Reshaping a Minibinder for a Parcubacteria Four-Helix Bundle

The surface our binder covers belongs to a four-helix bundle protein from the Parcubacteria group. It takes in the target's N-terminal stretch, a lysine-rich helical face with exposed nonpolar side chains, and the C-terminal tail. An 85-residue minibinder lays two helices across it.

Target sequence: MVKIETFKDLKVWQKSHHLVLIVYRLTRSFFSDERYSLVSQIRRAVVSIASNIVEGFNRRSIKDSLNFYNISRSSLEEVKYQLLVVHDLDYISELDYQNVVSQCDKVGKMLNAWSNSQRINFNS

Starting binder: EEEEEEEEEEEIEEEIEDLKEIFYQFFVLFKQKHGGKLNKNEKKKFAKTFNQNLDEQFGDDDDEEVKELKKEAKKIMFELFKELQ

Computed backbone of the complex, before any changes:
Amino acid sequence: MVKIETFKDLKVWQKSHHLVLIVYRLTRSFFSDERYSLVSQIRRAVVSIASNIVEGFNRRSIKDSLNFYNISRSSLEEVKYQLLVVHDLDYISELDYQNVVSQCDKVGKMLNAWSNSQRINFNS
Amino acid sequence: EEEEEEEEEEEIEEEIEDLKEIFYQFFVLFKQKHGGKLNKNEKKKFAKTFNQNLDEQFGDDDDEEVKELKKEAKKIMFELFKELQ
Repeated sequence: MVKIETFKDLKVWQKSHHLVLIVYRLTRSFFSDERYSLVSQIRRAVVSIASNIVEGFNRRSIKDSLNFYNISRSSLEEVKYQLLVVHDLDYISELDYQNVVSQCDKVGKMLNAWSNSQRINFNS
Repeated sequence: EEEEEEEEEEEIEEEIEDLKEIFYQFFVLFKQKHGGKLNKNEKKKFAKTFNQNLDEQFGDDDDEEVKELKKEAKKIMFELFKELQ
């Protein structure tokens, strides 16, 4: 059985970190003043997904952990909306949009599963 | 069209494997914290929660291959949670 020692061992974190890298690479070529503001917002939001998983992992109580995972989910929804904006403004291709949204959905599924596993009540 | 369906089913299979890993990792953390033993009711709750997440995340109404992937995953995880000490 493989031990879990740090947040880096968590599959949910690994996928969220991968999403961070995808978004940074996707937004690398945005350089107008107007696009820069949107890039800054998206990058902060996508980093928040992964960083709140790290925070939740390090909390002592399950209730505290779940609060951070809720913030992570909220940040994911913010990123999904911002990617829609970027796509509708034609800043990214349809192919890139579909690929990154697919990765957002995968992270969402994993984050929901991770949160639901934490809620398991052993007294029933 | 057949090749496209195979790629989609392979992606779904990978996502199901990711879901299995998520529940396995929580199971490992729980055992690390509690000294390595789960009672019968706890094992059933892990399996039930996994099945609920699988059904919620992956629709299968018209796709027999997705139905079979989900059925196999449920079986594997049930046996895993039942047999682990």

Every structure and change in binding here is a prediction, and none has been measured. Each step makes its swaps in the working design, the best so far, and is judged against it. Swaps always refer to the binder and come in pairs, so neither can take sole credit or blame.

Step 1. Q: How does L29Y/K45H rate for predicted binding? A: Harmful, most likely. On helix 1, Tyr29 gains a hydrogen bond to the backbone of the target's Phe57 but gives up leucine's contact with Trp114. On helix 2, His45 loses lysine's hydrogen bonds to the target's Asn121 and Ser124. Packing around the target's Phe122 also falls away, suggesting a looser hold on the tail.

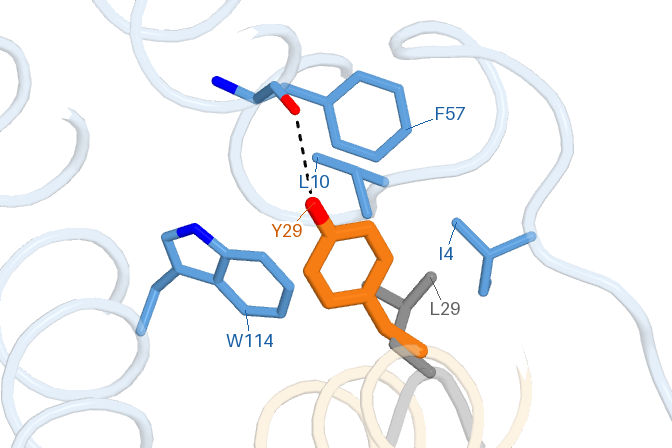
L29Y beside the target's Ile4, Leu10, Phe57 and Trp114, with the old side chain gray, the new one orange and target residues blue. Only one of the repeated predictions is pictured each time, with dashes for its possible hydrogen bonds; the text follows the consensus of the predictions, so the two can differ.

Step 2. Q: Does Q32I/N53L confer improved recognition of the target? A: No; predicted recognition is about the same. Ile32 cannot make glutamine's hydrogen bond to the target's Ile4 backbone and loses contact. Leu53 trades a hydrogen bond to the target's Asn116 for packing against Asn112 and Arg119, which may compensate. Neither swap is kept.

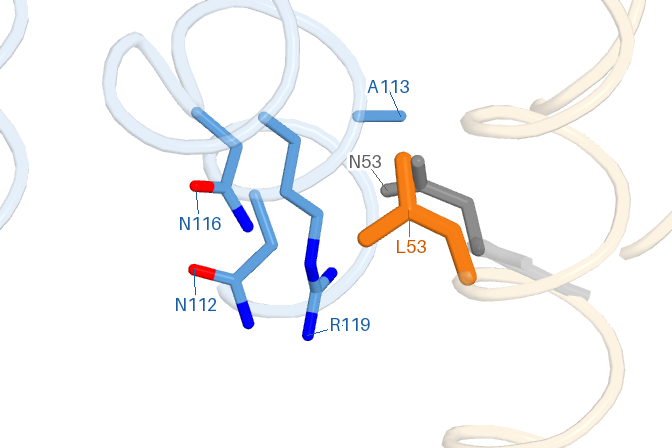
N53L with the target's Asn112, Ala113, Asn116 and Arg119.

Step 3. Q: Does E42D/Q57A raise binding? A: It does, by prediction. The shorter Asp42 still meets the target's Phe122. Ala57, on helix 2, loses glutamine's hydrogen bond to the target's Lys109 but stays against it, while the binder's Leu19 gains contact with Lys109 and Met110. A small, helix-favoring side chain may allow closer seating. Both swaps enter the working design.

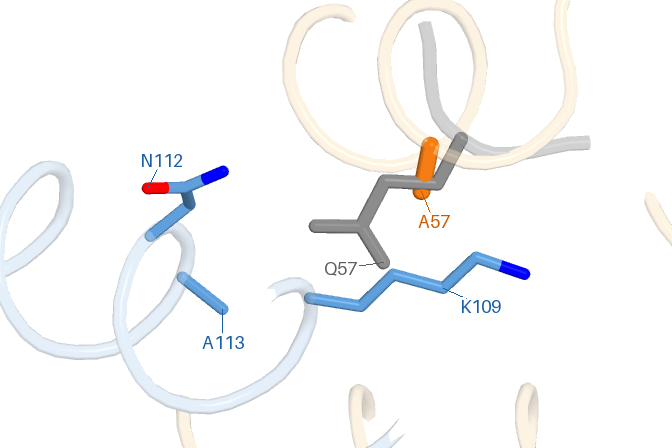
Q57A with the target's Lys109, Asn112 and Ala113.

Step 4. Q: How should we rate A57N/F58L? A: Harmful to predicted binding. Asn57 adds a hydrogen bond from its backbone to the target's Lys109, but Leu58 loses phenylalanine's faint contact there. The binder's Leu19 also leaves Lys109 and Met110, so the new bond may not repay the lost packing.

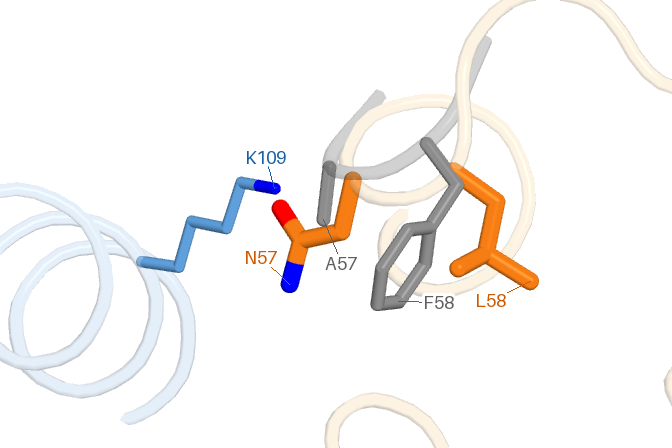
A57N/F58L beside the target's Lys109.

Step 5. Q: Does E15K/N53R improve recognition? A: No, predicted recognition worsens sharply. Lys15 replaces a salt bridge to the target's Lys109 with like charge facing like, and Arg53 shifts from the target's Ala113 to Asn116. The binder's Glu11 and Asp18 lose their salt bridges too, although Glu14 gains one. Added positive charge probably suits this lysine-rich face poorly.

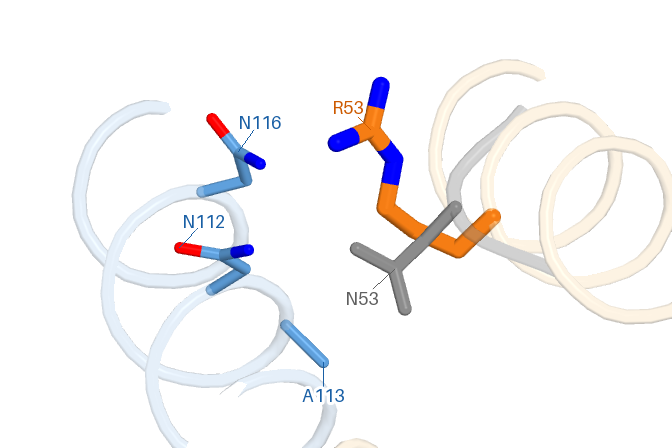
N53R with the target's Asn112, Ala113 and Asn116.

Step 6. Q: Is Q25R/F46Y expected to raise binding? A: It isn't; it lowers it greatly. Gln25's amide hydrogen-bonds to the backbone of the target's Asp9 and Lys11. The longer Arg25 loses both bonds and lies against Val2 and Ile4. Tyr46 keeps phenylalanine's contacts and adds the target's Ser117, so the lost backbone bonds are the likelier cause.

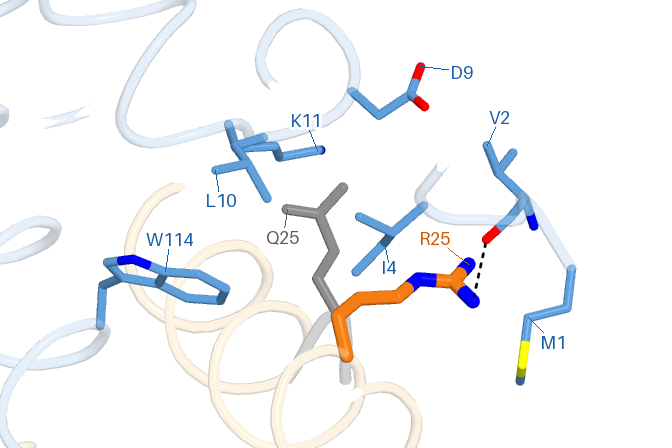
Q25R with the target's Val2, Ile4, Asp9, Leu10 and Lys11.

Step 7. Q: What is the predicted effect of V28I/A57G on binding? A: Harmful, most likely. Ile28 keeps the target's Ile4 but loses Met1. Gly57 trades packing on the target's Lys109 for a backbone hydrogen bond, and the binder's Leu19 again loses its contacts. Glycine may also destabilize helix 2.

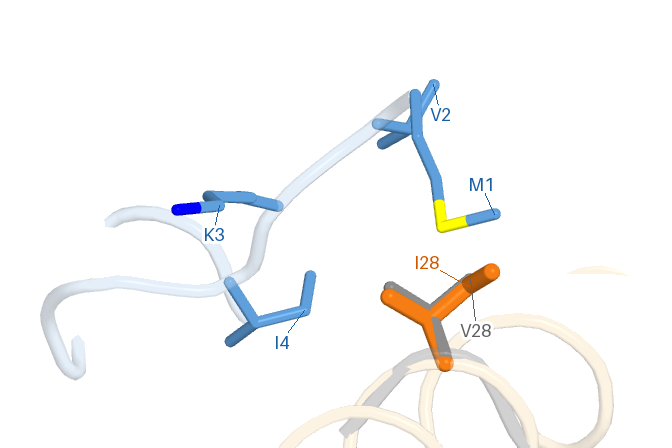
V28I with the target's Met1, Val2, Lys3 and Ile4.

Step 8. Q: Does E11L/V28F give better recognition? A: No, recognition worsens in the model. Leu11 gives up glutamate's bonds to the target's Ser102 and Lys106. Phe28 retains Met1 but loses Ile4, and the binder's Gln32 loses its hydrogen bond to that residue. The bulky ring may crowd the target's N-terminus.

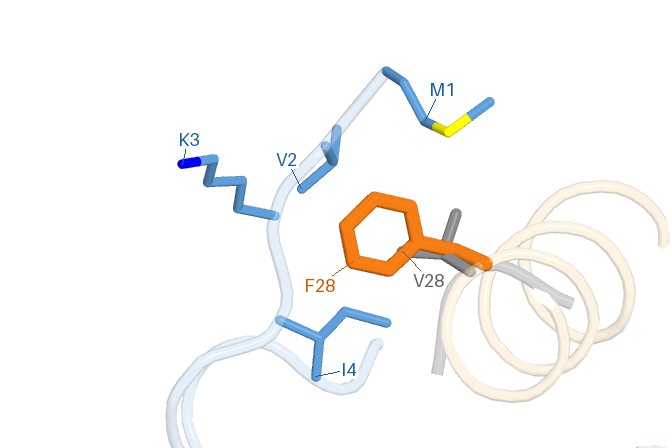
V28F with the target's Met1, Val2, Lys3 and Ile4.

Step 9. Q: Does E11G/E15Y raise binding? A: It doesn't; predicted binding falls steeply. Gly11 makes no lasting contact, and Tyr15 rests on the target's Lys109 without a charge to pair with it. The salt bridges to Lys106 and Lys109 disappear together, plausibly unmooring this end of helix 1.

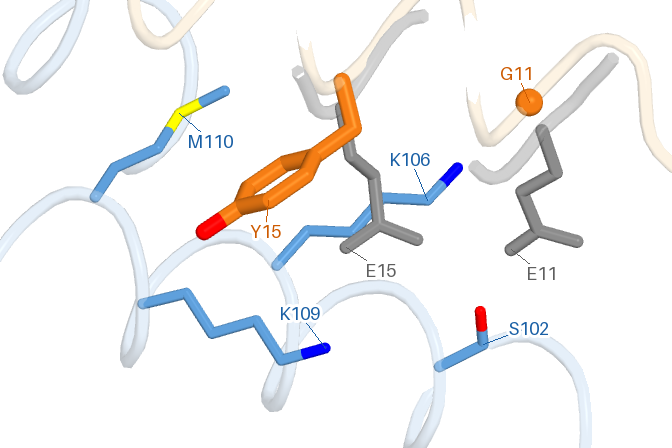
E11G/E15Y with the target's Ser102, Lys106, Lys109 and Met110.

Step 10. Q: How does K45Y/F58L rate? A: Harmful, the prediction says. Tyr45 lies against the target's Ile120, as lysine does, but misses the hydrogen bond to Asn121's backbone. Leu58 again makes no lasting contact, and the binder's Glu11 loses its salt bridge to the target's Lys106. Either swap could be responsible.

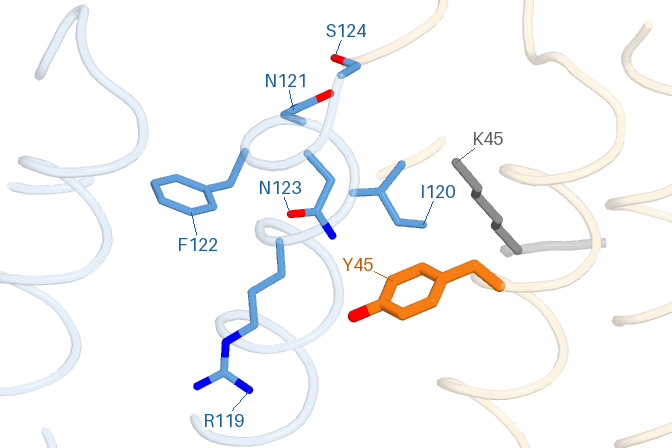
K45Y beside the target's tail, from Arg119 to Ser124.

Step 11. Q: Does K33R/F46L confer improved recognition? A: Yes, predicted recognition improves. Lys33 has no lasting partner, whereas Arg33, with its broad guanidinium group, hydrogen-bonds to the backbone of the target's Phe57. The smaller Leu46 keeps the target's Phe122 and releases Ile120, which the binder's Phe23 now meets. The binder's Asp42 also bonds to the target's Asn123 backbone, suggesting a better-settled tail. Both swaps join the working design.

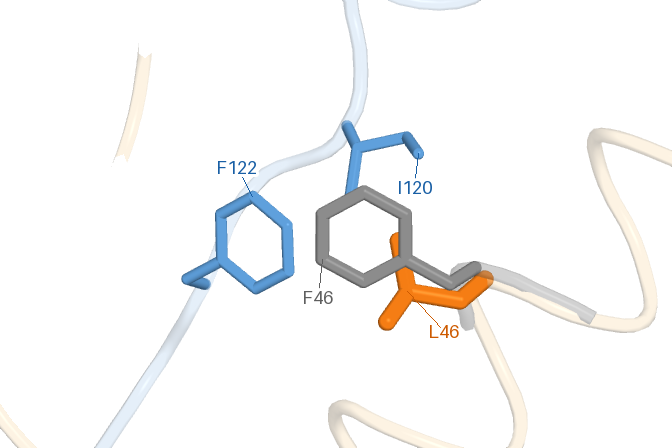
F46L with the target's Ile120 and Phe122.

Step 12. Q: Does Y24F/T49S raise binding? A: It doesn't; computed binding is about flat. Tyr24 only grazes the target's Met1, while Phe24 rests against Val2. Ser49 keeps the target's Ile120 despite shedding a methyl group. Some packing on the tail is lost, perhaps offsetting the gain. The working design stands.

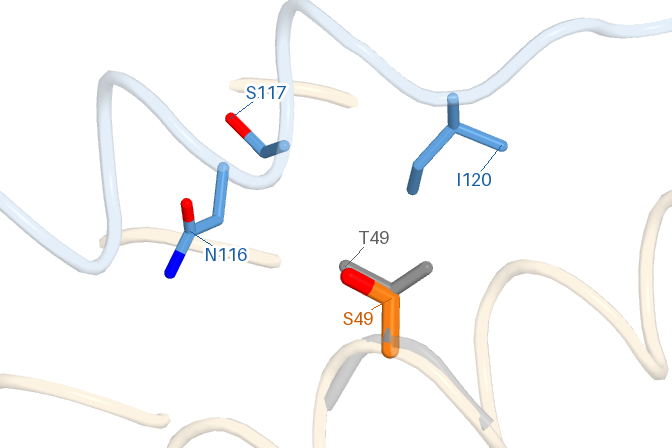
T49S with the target's Asn116, Ser117 and Ile120.

Step 13. Q: How would you rate L29W/D42N for predicted binding? A: Neutral, most likely. The larger Trp29 keeps the target's Ile4 and Trp114 and exchanges Phe57 for Gln118. Uncharged Asn42 stays on the target's Phe122 but drops the Asn123 bond. The binder's Arg33 loses its bond too, though new packing elsewhere may compensate. Neither swap is retained.

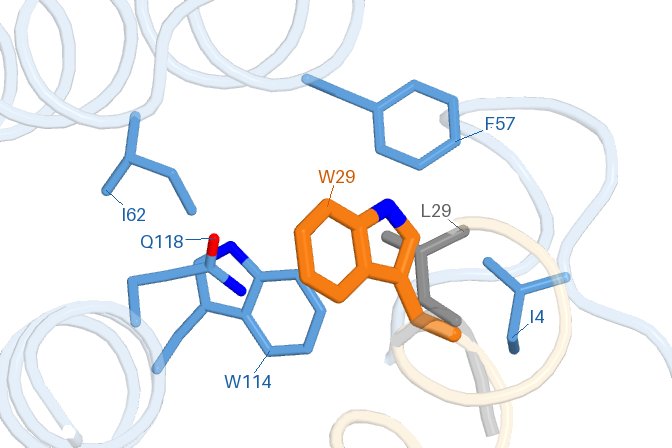
L29W with the target's Ile4, Phe57, Ile62, Trp114 and Gln118.

Step 14. Q: Does F30Y/D42E improve recognition? A: No; modelled recognition is essentially unaffected. Both new side chains still meet the target's Phe122, though Glu42 lacks aspartate's bond to Asn123. That bond appears dispensable, at least alongside Tyr30. We keep the working design.

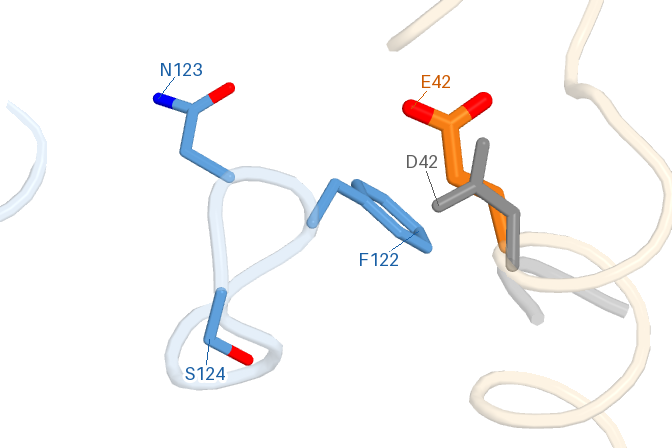
D42E with the target's Phe122, Asn123 and Ser124.

Step 15. Q: Is K45A/F58L expected to raise binding? A: It isn't; it lowers it. Ala45 hardly reaches the target's Ile120 and cannot bond to Asn121. Leu58 again stays off the target, and the binder's Glu11 and Glu15 lose Lys106. Phe58 may support the binder's own fold, but its swap is never tested alone.

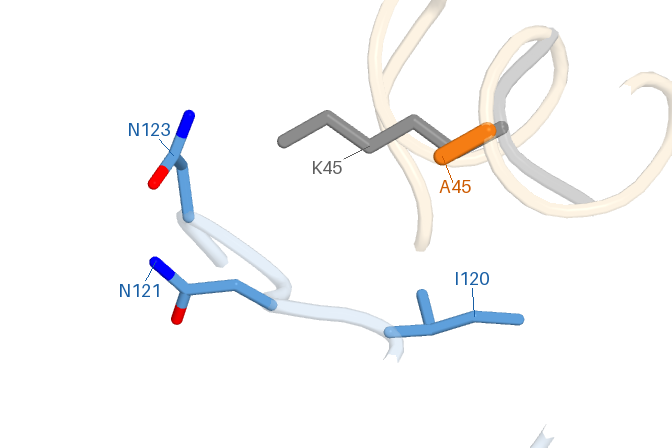
K45A with the target's Ile120, Asn121 and Asn123.

Step 16. Q: How does D18F/E56M rate? A: Neutral for predicted binding. Phe18 keeps the target's Met110 but forfeits the salt bridge to Lys11. Met56 trades a hydrogen bond to the target's Asn116 for packing on it and Asn112, while the binder's Gln52 takes over the bond. Nonpolar contact may cover the loss. Neither swap stays.

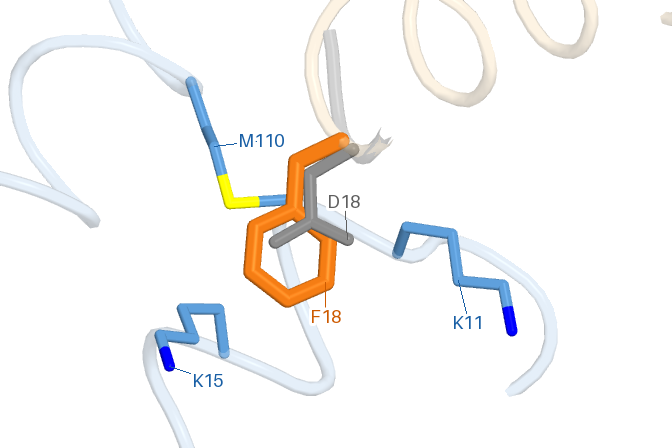
D18F with the target's Lys11, Lys15 and Met110.

Step 17. Q: Does E11A/V28K give better recognition? A: No; predicted recognition barely changes. Ala11 loses the salt bridge to the target's Lys106. Lys28 leaves the target's Ile4 for Met1 and Val2, hydrogen-bonding to Val2's backbone. Either that gain offsets the loss, or the bridge matters little by itself. The pair is set aside.

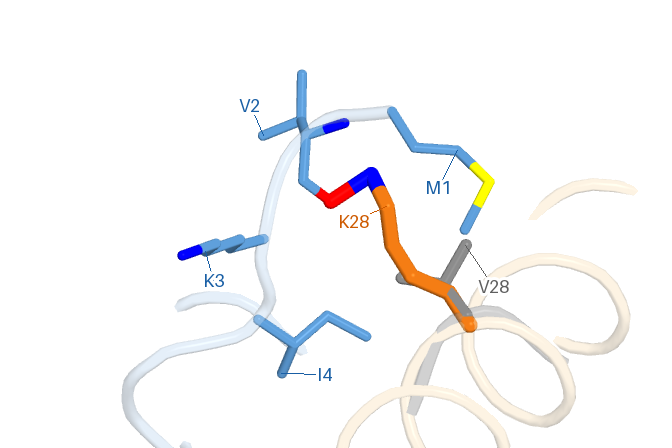
V28K with the target's Met1, Val2, Lys3 and Ile4.

Step 18. Q: Does Q25N/F26A raise binding? A: It doesn't; predicted binding is roughly flat. The shorter Asn25 keeps the backbone bond to the target's Lys11 but loses Asp9. Phe26 spreads across the target's Trp114, Ser117, Gln118, Ile120 and Phe122, whereas Ala26 only brushes the first three. The contacts do not explain why this costs so little. Neither swap is carried forward.

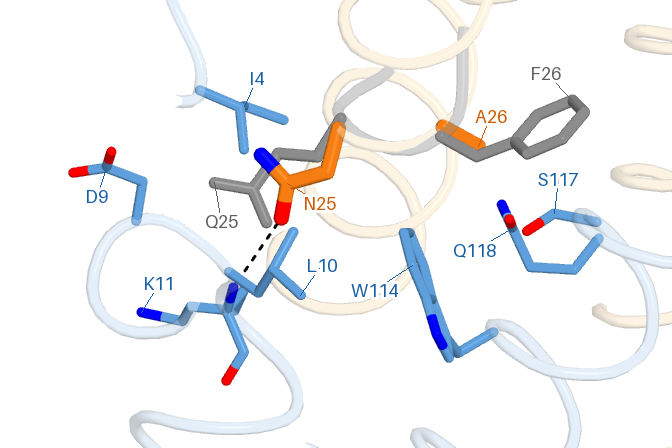
Q25N/F26A with the target's Ile4, Asp9, Leu10, Lys11, Trp114, Ser117 and Gln118.

The best design overall comes from step 11 and carries K33R/E42D/F46L/Q57A. Its interface is modelled with confidence, and it is predicted to bind far better than the starting design.

Final binder: EEEEEEEEEEEIEEEIEDLKEIFYQFFVLFKQRHGGKLNKNDKKKLAKTFNQNLDEAFGDDDDEEVKELKKEAKKIMFELFKELQ

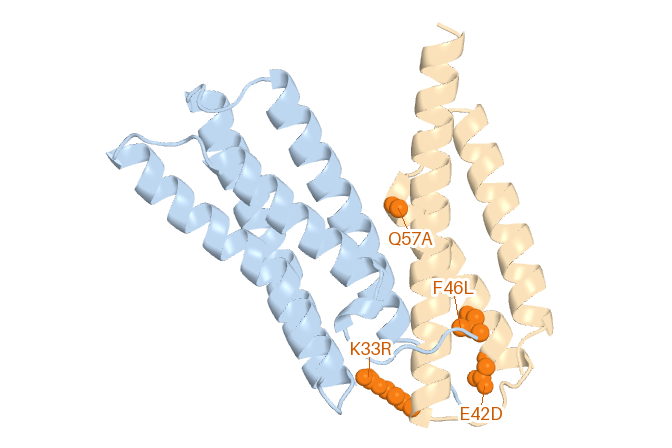
The final complex, with the target pale blue, the binder pale orange and side chains that differ from the start as orange spheres.

What does this target want? The predictions favor acidic residues facing its Lys106 and Lys109, especially the binder's Glu15, whose replacements both accompany steep losses. Glu11 and Asp18 look more negotiable. In the middle, they favor a nonpolar face, with the binder's Ile22 and Leu29 against the target's Trp114, and Phe30 and Leu46 against Phe122. Phe26 touches much of this surface, yet its ring may be dispensable.

Around that face, the predictions favor side chains that bond to the target's backbone: an amide at binder position 25, arginine at 33 and lysine at 45. They also favor alanine at 57 and retaining Phe58. They argue against positive charge at 15 and 53, arginine at 25, and larger hydrophobic residues at 28, though each of these lessons rests on paired swaps.